Interviewer: The starting design is a 66-residue minibinder against a putative amidase domain-containing protein from Streptomyces.

The target sequence is: MNPDGSLTTELTAGPVRFDRGGTWVAVDTDLTERADGWASRNLGTKWEYGQDCTNFVSKARYHGGKMKTRAGGRKHGRAWWQQYYFFGTVKNKSYTWSGAENFRRHMINYRKAQFAHAHNARAGDIVLFKWKKERAYNHVAVVSANRHGVQLLQHGGVGRTSLAAAIARYRKSSNYIERVVILRPRSRG

The starting binder is: DDDDDDDDDDNEFDRLIAALMELARSGASISEIRDLLRKIQRFANENNFEVNIDIPAVLKIVAKFA

Folding the sequences together gives this model.
């Protein structure tokens, strides 16, 4: 972020390349077209999995944020992919694509995501939740705004909600939300 | 990089999917395709794969092009 709080669009000009599935390495010319934009437009789409929160965020990162897939074994933390077969009637994915803890570790360890704070979170940031009785983070959402507190888009719970409301929902539970991390994506590749 | 160590199950899944695509392309019966889809689902369950196989939707597609 520039000293005046503005963002600088950086062009990564180069030869057009076709990677897996015909994807080209693009110049990011529109910073307003981010994961939050895709998430907002697709919030009402049918869930592909019984626990769909991470798949939804991965699709927002892939389609909106233009994050590239990474090949590798389905269980490996570096891998990040999905595969559709037979006109989408058969779907497969890596663990990092559809598991909140696996996705969290992937973003931190392999995508150079930075930690953000609730006061400076912005659209496109990623919020992960850990409940008191769980060993791992098991829910993830996309930040849509922070004008009046962090606002979220998610598949799971209330689709559009504030971070404060999400935390408050469990405040008196023995299994309350114990930890929240906010990650800022820094790399498409 | 540890991503190479446990690919045997991924390879078998890929082989089963390739077999499904070949059966569909070759005009196999609905019964044969259903049996293979059930085999794929059983393999995934036994190996703790989380996959989404919409068997009725696959069979509708096959029937449309039979």
């Amino acid at each position: 972020m520039n000293p005046d709080g503005s963002l600088t669009t950086e062009l990564t000009a180069g030869p057009v390349r076709f990677d897996r599935g015909g994807t080209w390495v693009a110049v990011d010319t529109d910073l307003t077209e981010r994961a939050d934009g895709w998430a907002s437009r697709n919030l009402g789409t049918k869930w592909e999995y019984g626990q769909d929160c991470t798949n939804f965020v991965s699709k927002a990162r892939y389609h909106g944020g233009k994050m590239k897939t990474r090949a590798g074994g389905r269980k490996h933390g570096r891998a990040w992919w999905q595969q559709y077969y037979f006109f989408g009637t058969v779907k497969n994915k890596s663990y990092t694509w559809s598991g909140a803890e696996n996705f969290r570790r992937h973003m931190i360890n392999y995508r150079k995501a930075q930690f953000a704070h609730a006061h400076n979170a912005r659209a496109g940031d990623i919020v992960l939740f850990k409940w008191k009785k769980e060993r791992a983070y098991n829910h993830v959402a996309v930040v849509s705004a922070n004008r009046h507190g962090v606002q979220l888009l998610q598949h799971g719970g209330v689709g559009r909600t504030s971070l404060a409301a999400a935390i408050a929902r469990y405040r008196k539970s023995s299994n309350y939300i114990e930890r929240v991390v906010i990650l800022r994506p820094r790399s498409r590749g | 990089d540890d991503d190479d160590d446990d690919d045997d199950d991924d390879n078998e899944f890929d082989r089963l999917i390739a077999a499904l695509m070949e059966l569909a392309r070759s005009g196999a019966s609905i019964s044969e395709i259903r049996d293979l889809l059930r085999k794929i689902q059983r393999f995934a369950n036994e190996n703790n794969f989380e996959v989404n196989i919409d068997i009725p939707a696959v069979l509708k597609i096959v029937a449309k092009f039979a």

How does it sit?

Designer: Its short strand pairs with a target strand, through backbone hydrogen bonds from binder N52 and D54 to target K91 and T89. Its first helix lies against target R74, Y85, F86 and N92, and its third meets F86, F87 and T89. These structures, like every gain, loss or neutral effect we discuss, are computed rather than measured.

Interviewer: Each round tests a replacement in the best design so far, the parent sequence. Does F49E, in the loop before the binder's strand, push affinity up or down?

Designer: Down, by prediction. F49 rests against target R74, and the glutamate variant has no reliable pose. An acid might seem a natural partner for arginine, but I infer that the broad aromatic face matters more here.

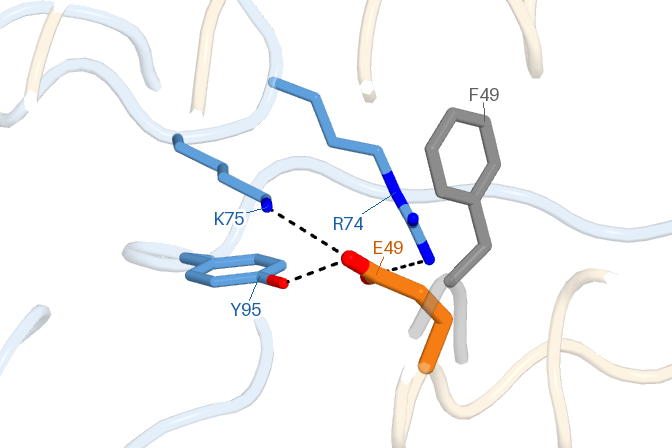
F49E is shown with the old side chain gray, the new one orange, and target R74, K75 and Y95 blue. Here and below, any dashes link polar atoms that lie close in one sampled model; the text goes by what most predictions agree on, which may be fewer bonds.

Interviewer: Does I53H, in the strand, leave binding unchanged?

Designer: No, predicted binding falls sharply. I53 lies against target V90, whereas the histidine variant cannot be placed with confidence. A polar ring probably suits that hydrophobic contact poorly.

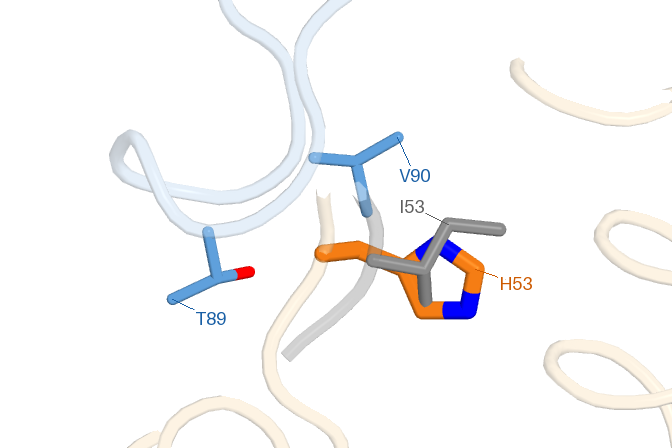
I53H is shown beside target T89 and V90.

Interviewer: How would the loop replacement N48W change engagement with the target?

Designer: It leaves modelled engagement about the same. N48 only grazes target Y95, while W48 makes a backbone hydrogen bond to it. Other contacts come and go, perhaps cancelling out: binder D6 gains a salt bridge to target K75, and binder E50 loses one to K93.

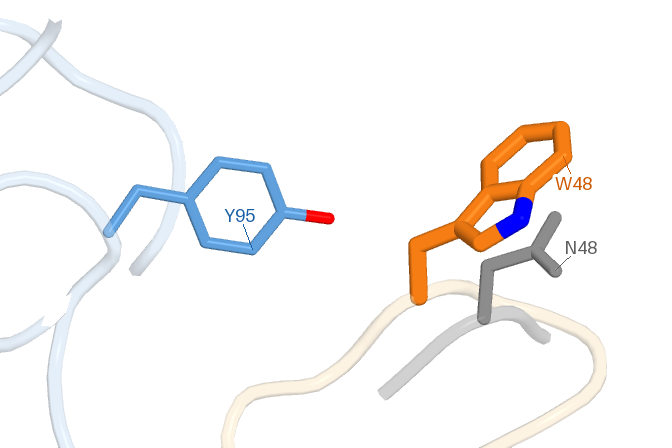
N48W is shown beside target Y95.

Interviewer: Is D1S, at the binder's tip, expected to keep, gain or lose binding?

Designer: Likely to keep it. Neither residue holds a steady contact with the target. The bridge from binder D6 to target K75 appears here too, without evident benefit.

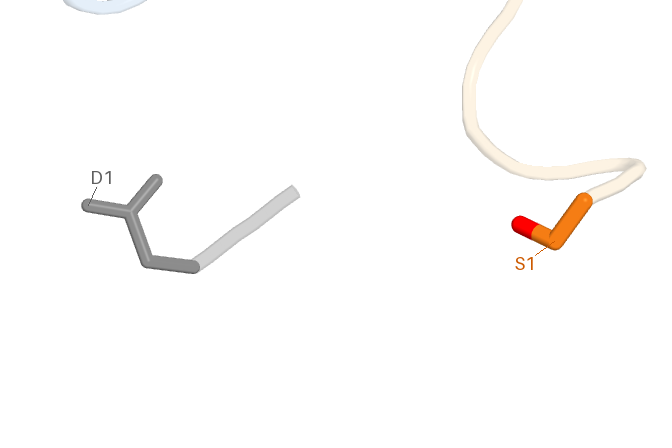
D1S is shown with the old binder laid onto the new pose and no target residue close enough to draw.

Interviewer: Which way does I53V push affinity?

Designer: Down, in the prediction for this parent sequence. Valine is one carbon smaller than the isoleucine touching target V90, but with no trustworthy pose, the contacts cannot explain the loss.

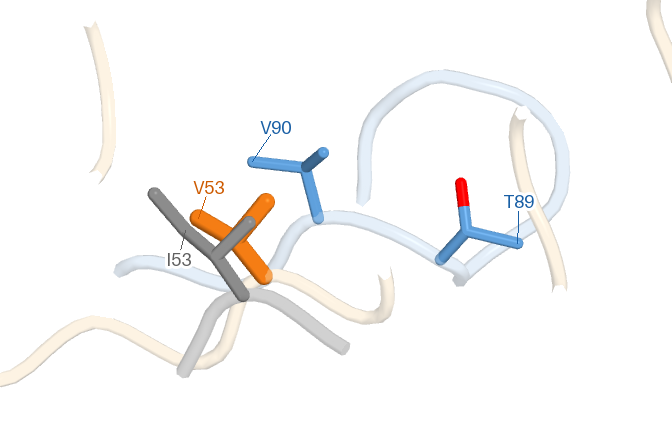
I53V is shown beside target T89 and V90.

Interviewer: Does I53N leave binding unchanged?

Designer: No, computed binding goes down, and the pose is again uncertain. A polar amide is plausibly a poor substitute for isoleucine against target V90. The starting design remains the parent sequence.

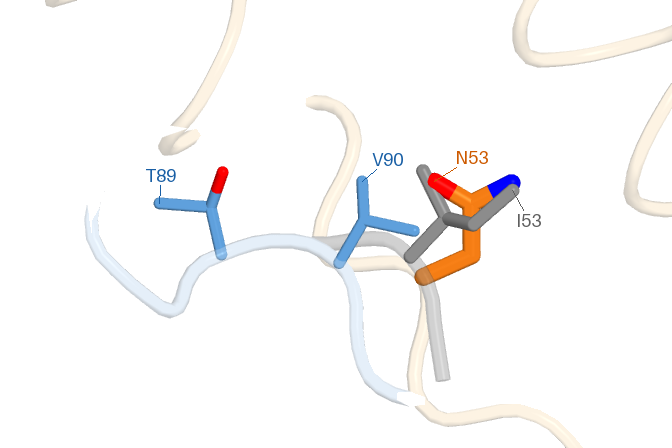
I53N is shown beside target T89 and V90.

Interviewer: How would E50L, just before the strand, change engagement?

Designer: It strengthens predicted engagement and is carried forward. E50 lies against target Y49 and forms a salt bridge with K93. Leucine gives up that bridge, makes backbone hydrogen bonds with both residues, and settles against target Y95 and S98. That fit seems to outweigh the losses, which include binder D10's hydrogen bond to target R74.

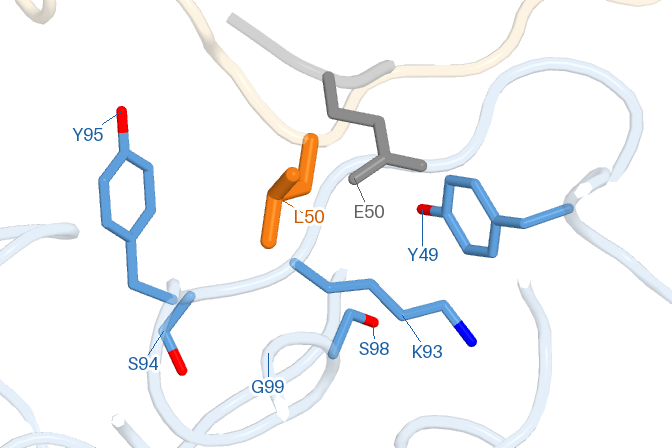
E50L is shown among target Y49, K93, Y95 and S98.

Interviewer: From that new parent sequence, should L50N keep, gain or lose binding?

Designer: It is expected to keep it, so leucine stays. Asparagine retains both backbone bonds, loses the packing against target Y95 and adds a hydrogen bond to S98. The earlier gain may therefore owe more to backbone fit, or to removing the charge, than to hydrophobicity.

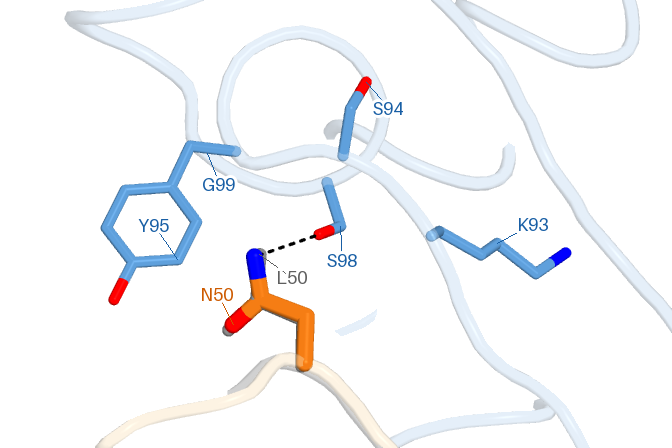
L50N is shown among target K93, Y95 and S98.

Interviewer: With L50 in place, does I53V push affinity up or down?

Designer: Up, by prediction, and V53 joins the parent sequence. Like isoleucine, it touches target V90. Binder D54 gains a salt bridge to target K46, and binder V62 meets target F86 as L20 leaves it. Only E50L separates this from the earlier I53V round, so position 50 may seat the strand in a way that accommodates valine.

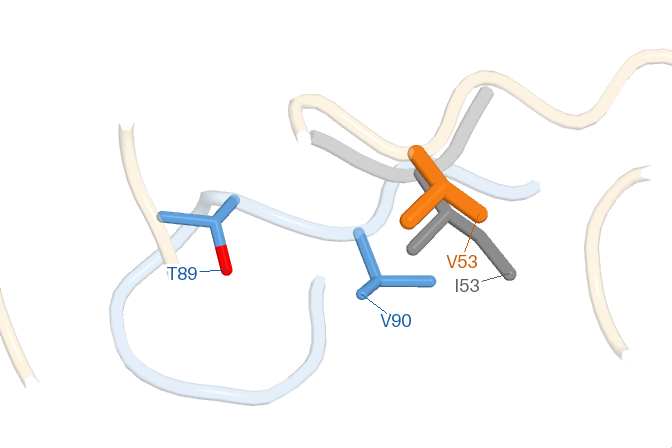
I53V is shown beside target T89 and V90.

Interviewer: Does N52D, next door in the strand, leave binding unchanged?

Designer: Yes, essentially unchanged as modelled, so N52 stays. Both residues contact target Y49 and K91 and pair with the K91 backbone. Aspartate adds a salt bridge to that lysine, whose benefit may be offset by the cost of shedding water.

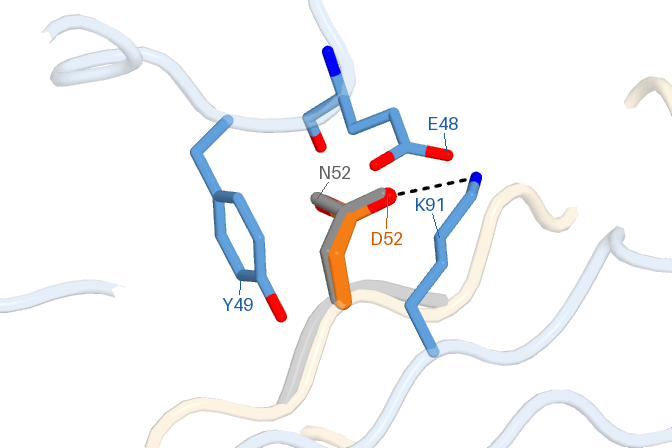
N52D is shown among target E48, Y49 and K91.

Interviewer: How would F49V change engagement?

Designer: It greatly weakens predicted engagement. The ring that lies on target R74 is gone, and no dependable pose emerges. Since valine is also hydrophobic, the ring's size or flatness is probably what counts.

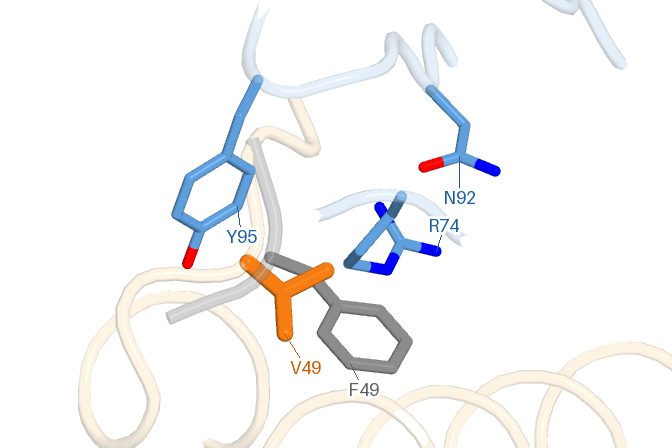
F49V is shown among target R74, N92 and Y95.

Interviewer: Is V58A, in the third helix, expected to keep, gain or lose binding?

Designer: It is expected to gain a great deal, and A58 is carried forward. Alanine touches target F86 and T89, just as valine does. Binder L20 and I33 now reach F86, while binder I61 leaves it and A57 leaves T89. My inference is that the smaller side chain lets the target's ring nestle deeper among the helices.

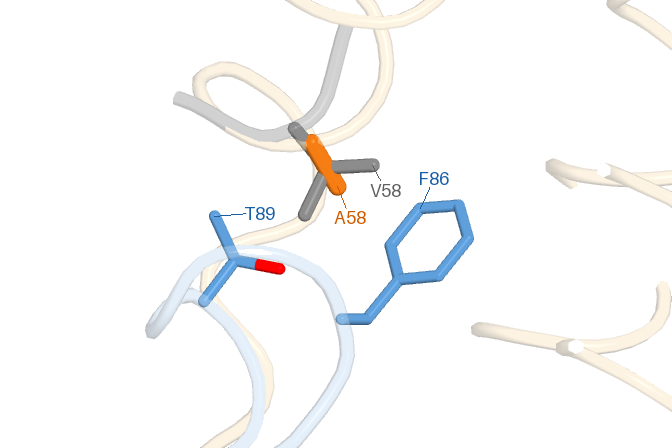
V58A is shown beside target F86 and T89.

Interviewer: Does M21F, in the first helix, move affinity up or down?

Designer: Neither direction, the prediction suggests. Phenylalanine meets target F86 as methionine does, while binder I33 loses touch with it. The extra bulk brings no apparent advantage, and M21 stays.

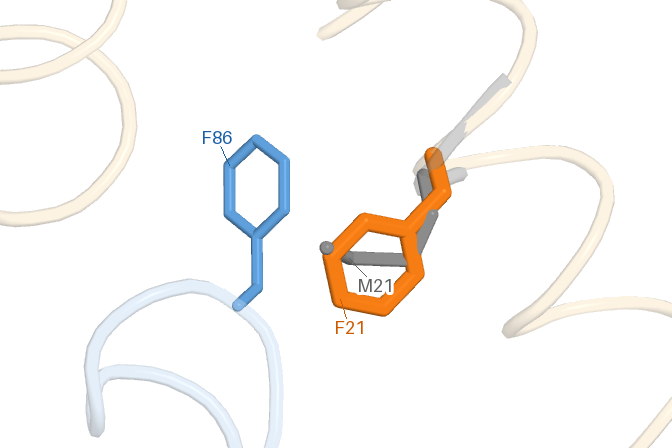
M21F is shown beside target F86.

Interviewer: Does D4E, in the acidic tail, leave binding unchanged?

Designer: Yes, computed binding is about level. Glutamate extends the same charge a little farther, but neither residue makes a lasting target contact.

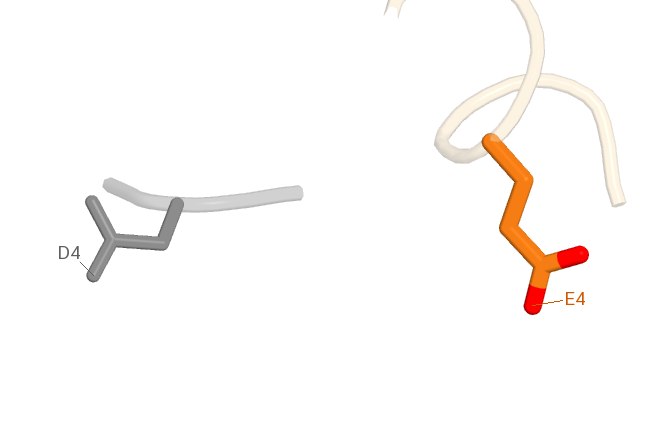
D4E is shown with the old binder laid onto the new pose and no target residue near enough to draw.

Interviewer: How would D6H, also in the tail, change engagement?

Designer: It leaves predicted engagement much as it is. D6 only brushes target K75 in this parent sequence, and histidine finds no steady partner, so there seems little to lose.

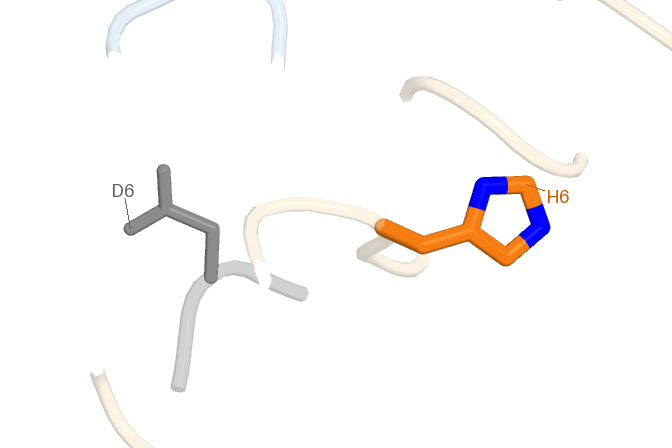
D6H is shown with the old binder overlaid on the new pose and no target residue within drawing range.

Interviewer: Should D6A keep, gain or lose binding?

Designer: It is predicted to keep it. Alanine also gives up the glancing contact with target K75, which suggests that this charge is dispensable.

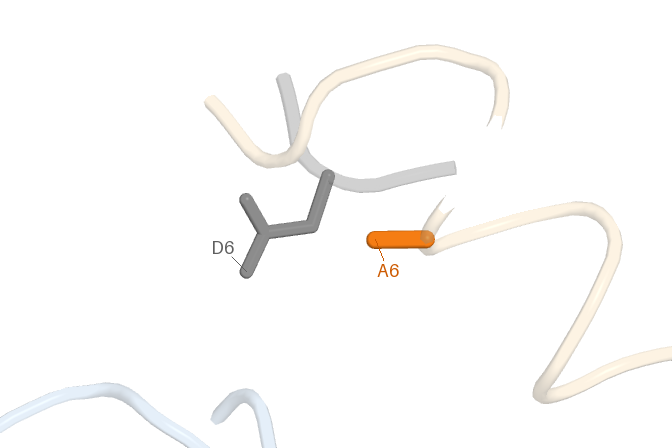
D6A is shown with the old binder overlaid on the new pose and no target residue close enough to appear.

Interviewer: Which way does M21L push affinity?

Designer: Neither way, as modelled. Methionine rests on target F86 while leucine only skims it. The other binder residues around that ring may make up the difference.

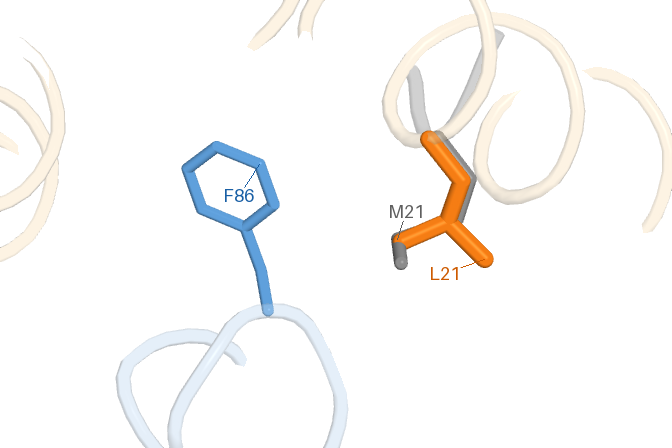
M21L is shown beside target F86.

Interviewer: Does F13E, in the first helix, leave binding unchanged?

Designer: No, predicted binding drops steeply. F13 sits against target Y85 and N92. Glutamate forms a salt bridge with target R74 and a hydrogen bond to N92, but these apparently cannot replace the aromatic packing.

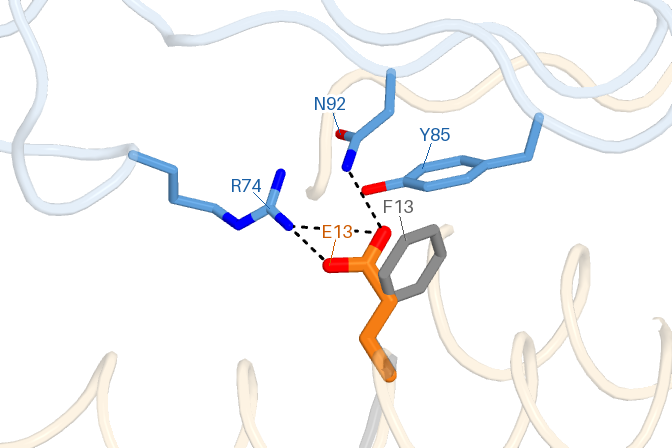
F13E is shown among target R74, Y85 and N92.

Interviewer: Which design comes out best overall?

Designer: The one carrying E50L, I53V and V58A. It is predicted to bind far better than the start, with a confidently modelled interface.

Its sequence is: DDDDDDDDDDNEFDRLIAALMELARSGASISEIRDLLRKIQRFANENNFLVNVDIPAALKIVAKFA

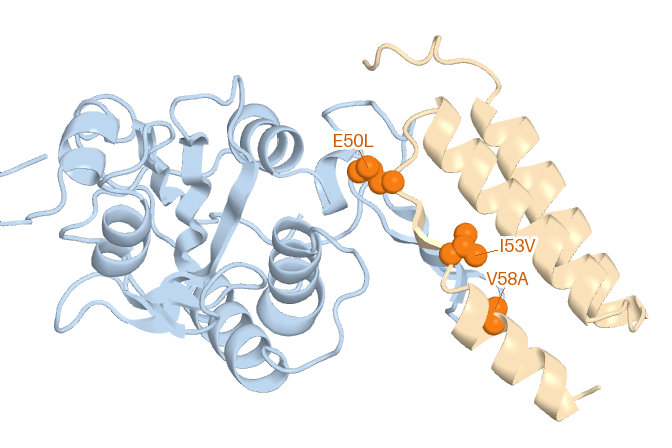
The whole final complex is shown with the target pale blue, the binder pale orange, and the side chains changed by E50L, I53V and V58A as orange spheres.

Interviewer: What does this target want from a binder?

Designer: The predictions favor backbone pairing from binder positions 50, 52 and 54 to target K93, K91 and T89. At 50, uncharged leucine or asparagine is preferred to glutamate. Position 53 suits an aliphatic side chain against target V90, with isoleucine ahead alongside E50 and valine ahead alongside L50.

They also favor a roomy hydrophobic cradle for target F86, with a small alanine at binder position 58 and support from L20, A24, I33 and V62. Position 21 accepts methionine, phenylalanine or leucine. Binder F13 and F49 are best kept aromatic, against target Y85 and R74 respectively.

They argue against histidine or asparagine at 53, at least in the starting context, against valine at 49, and against trading either ring for glutamate. The tail replacements and an extra salt bridge at 52 bring no predicted gain.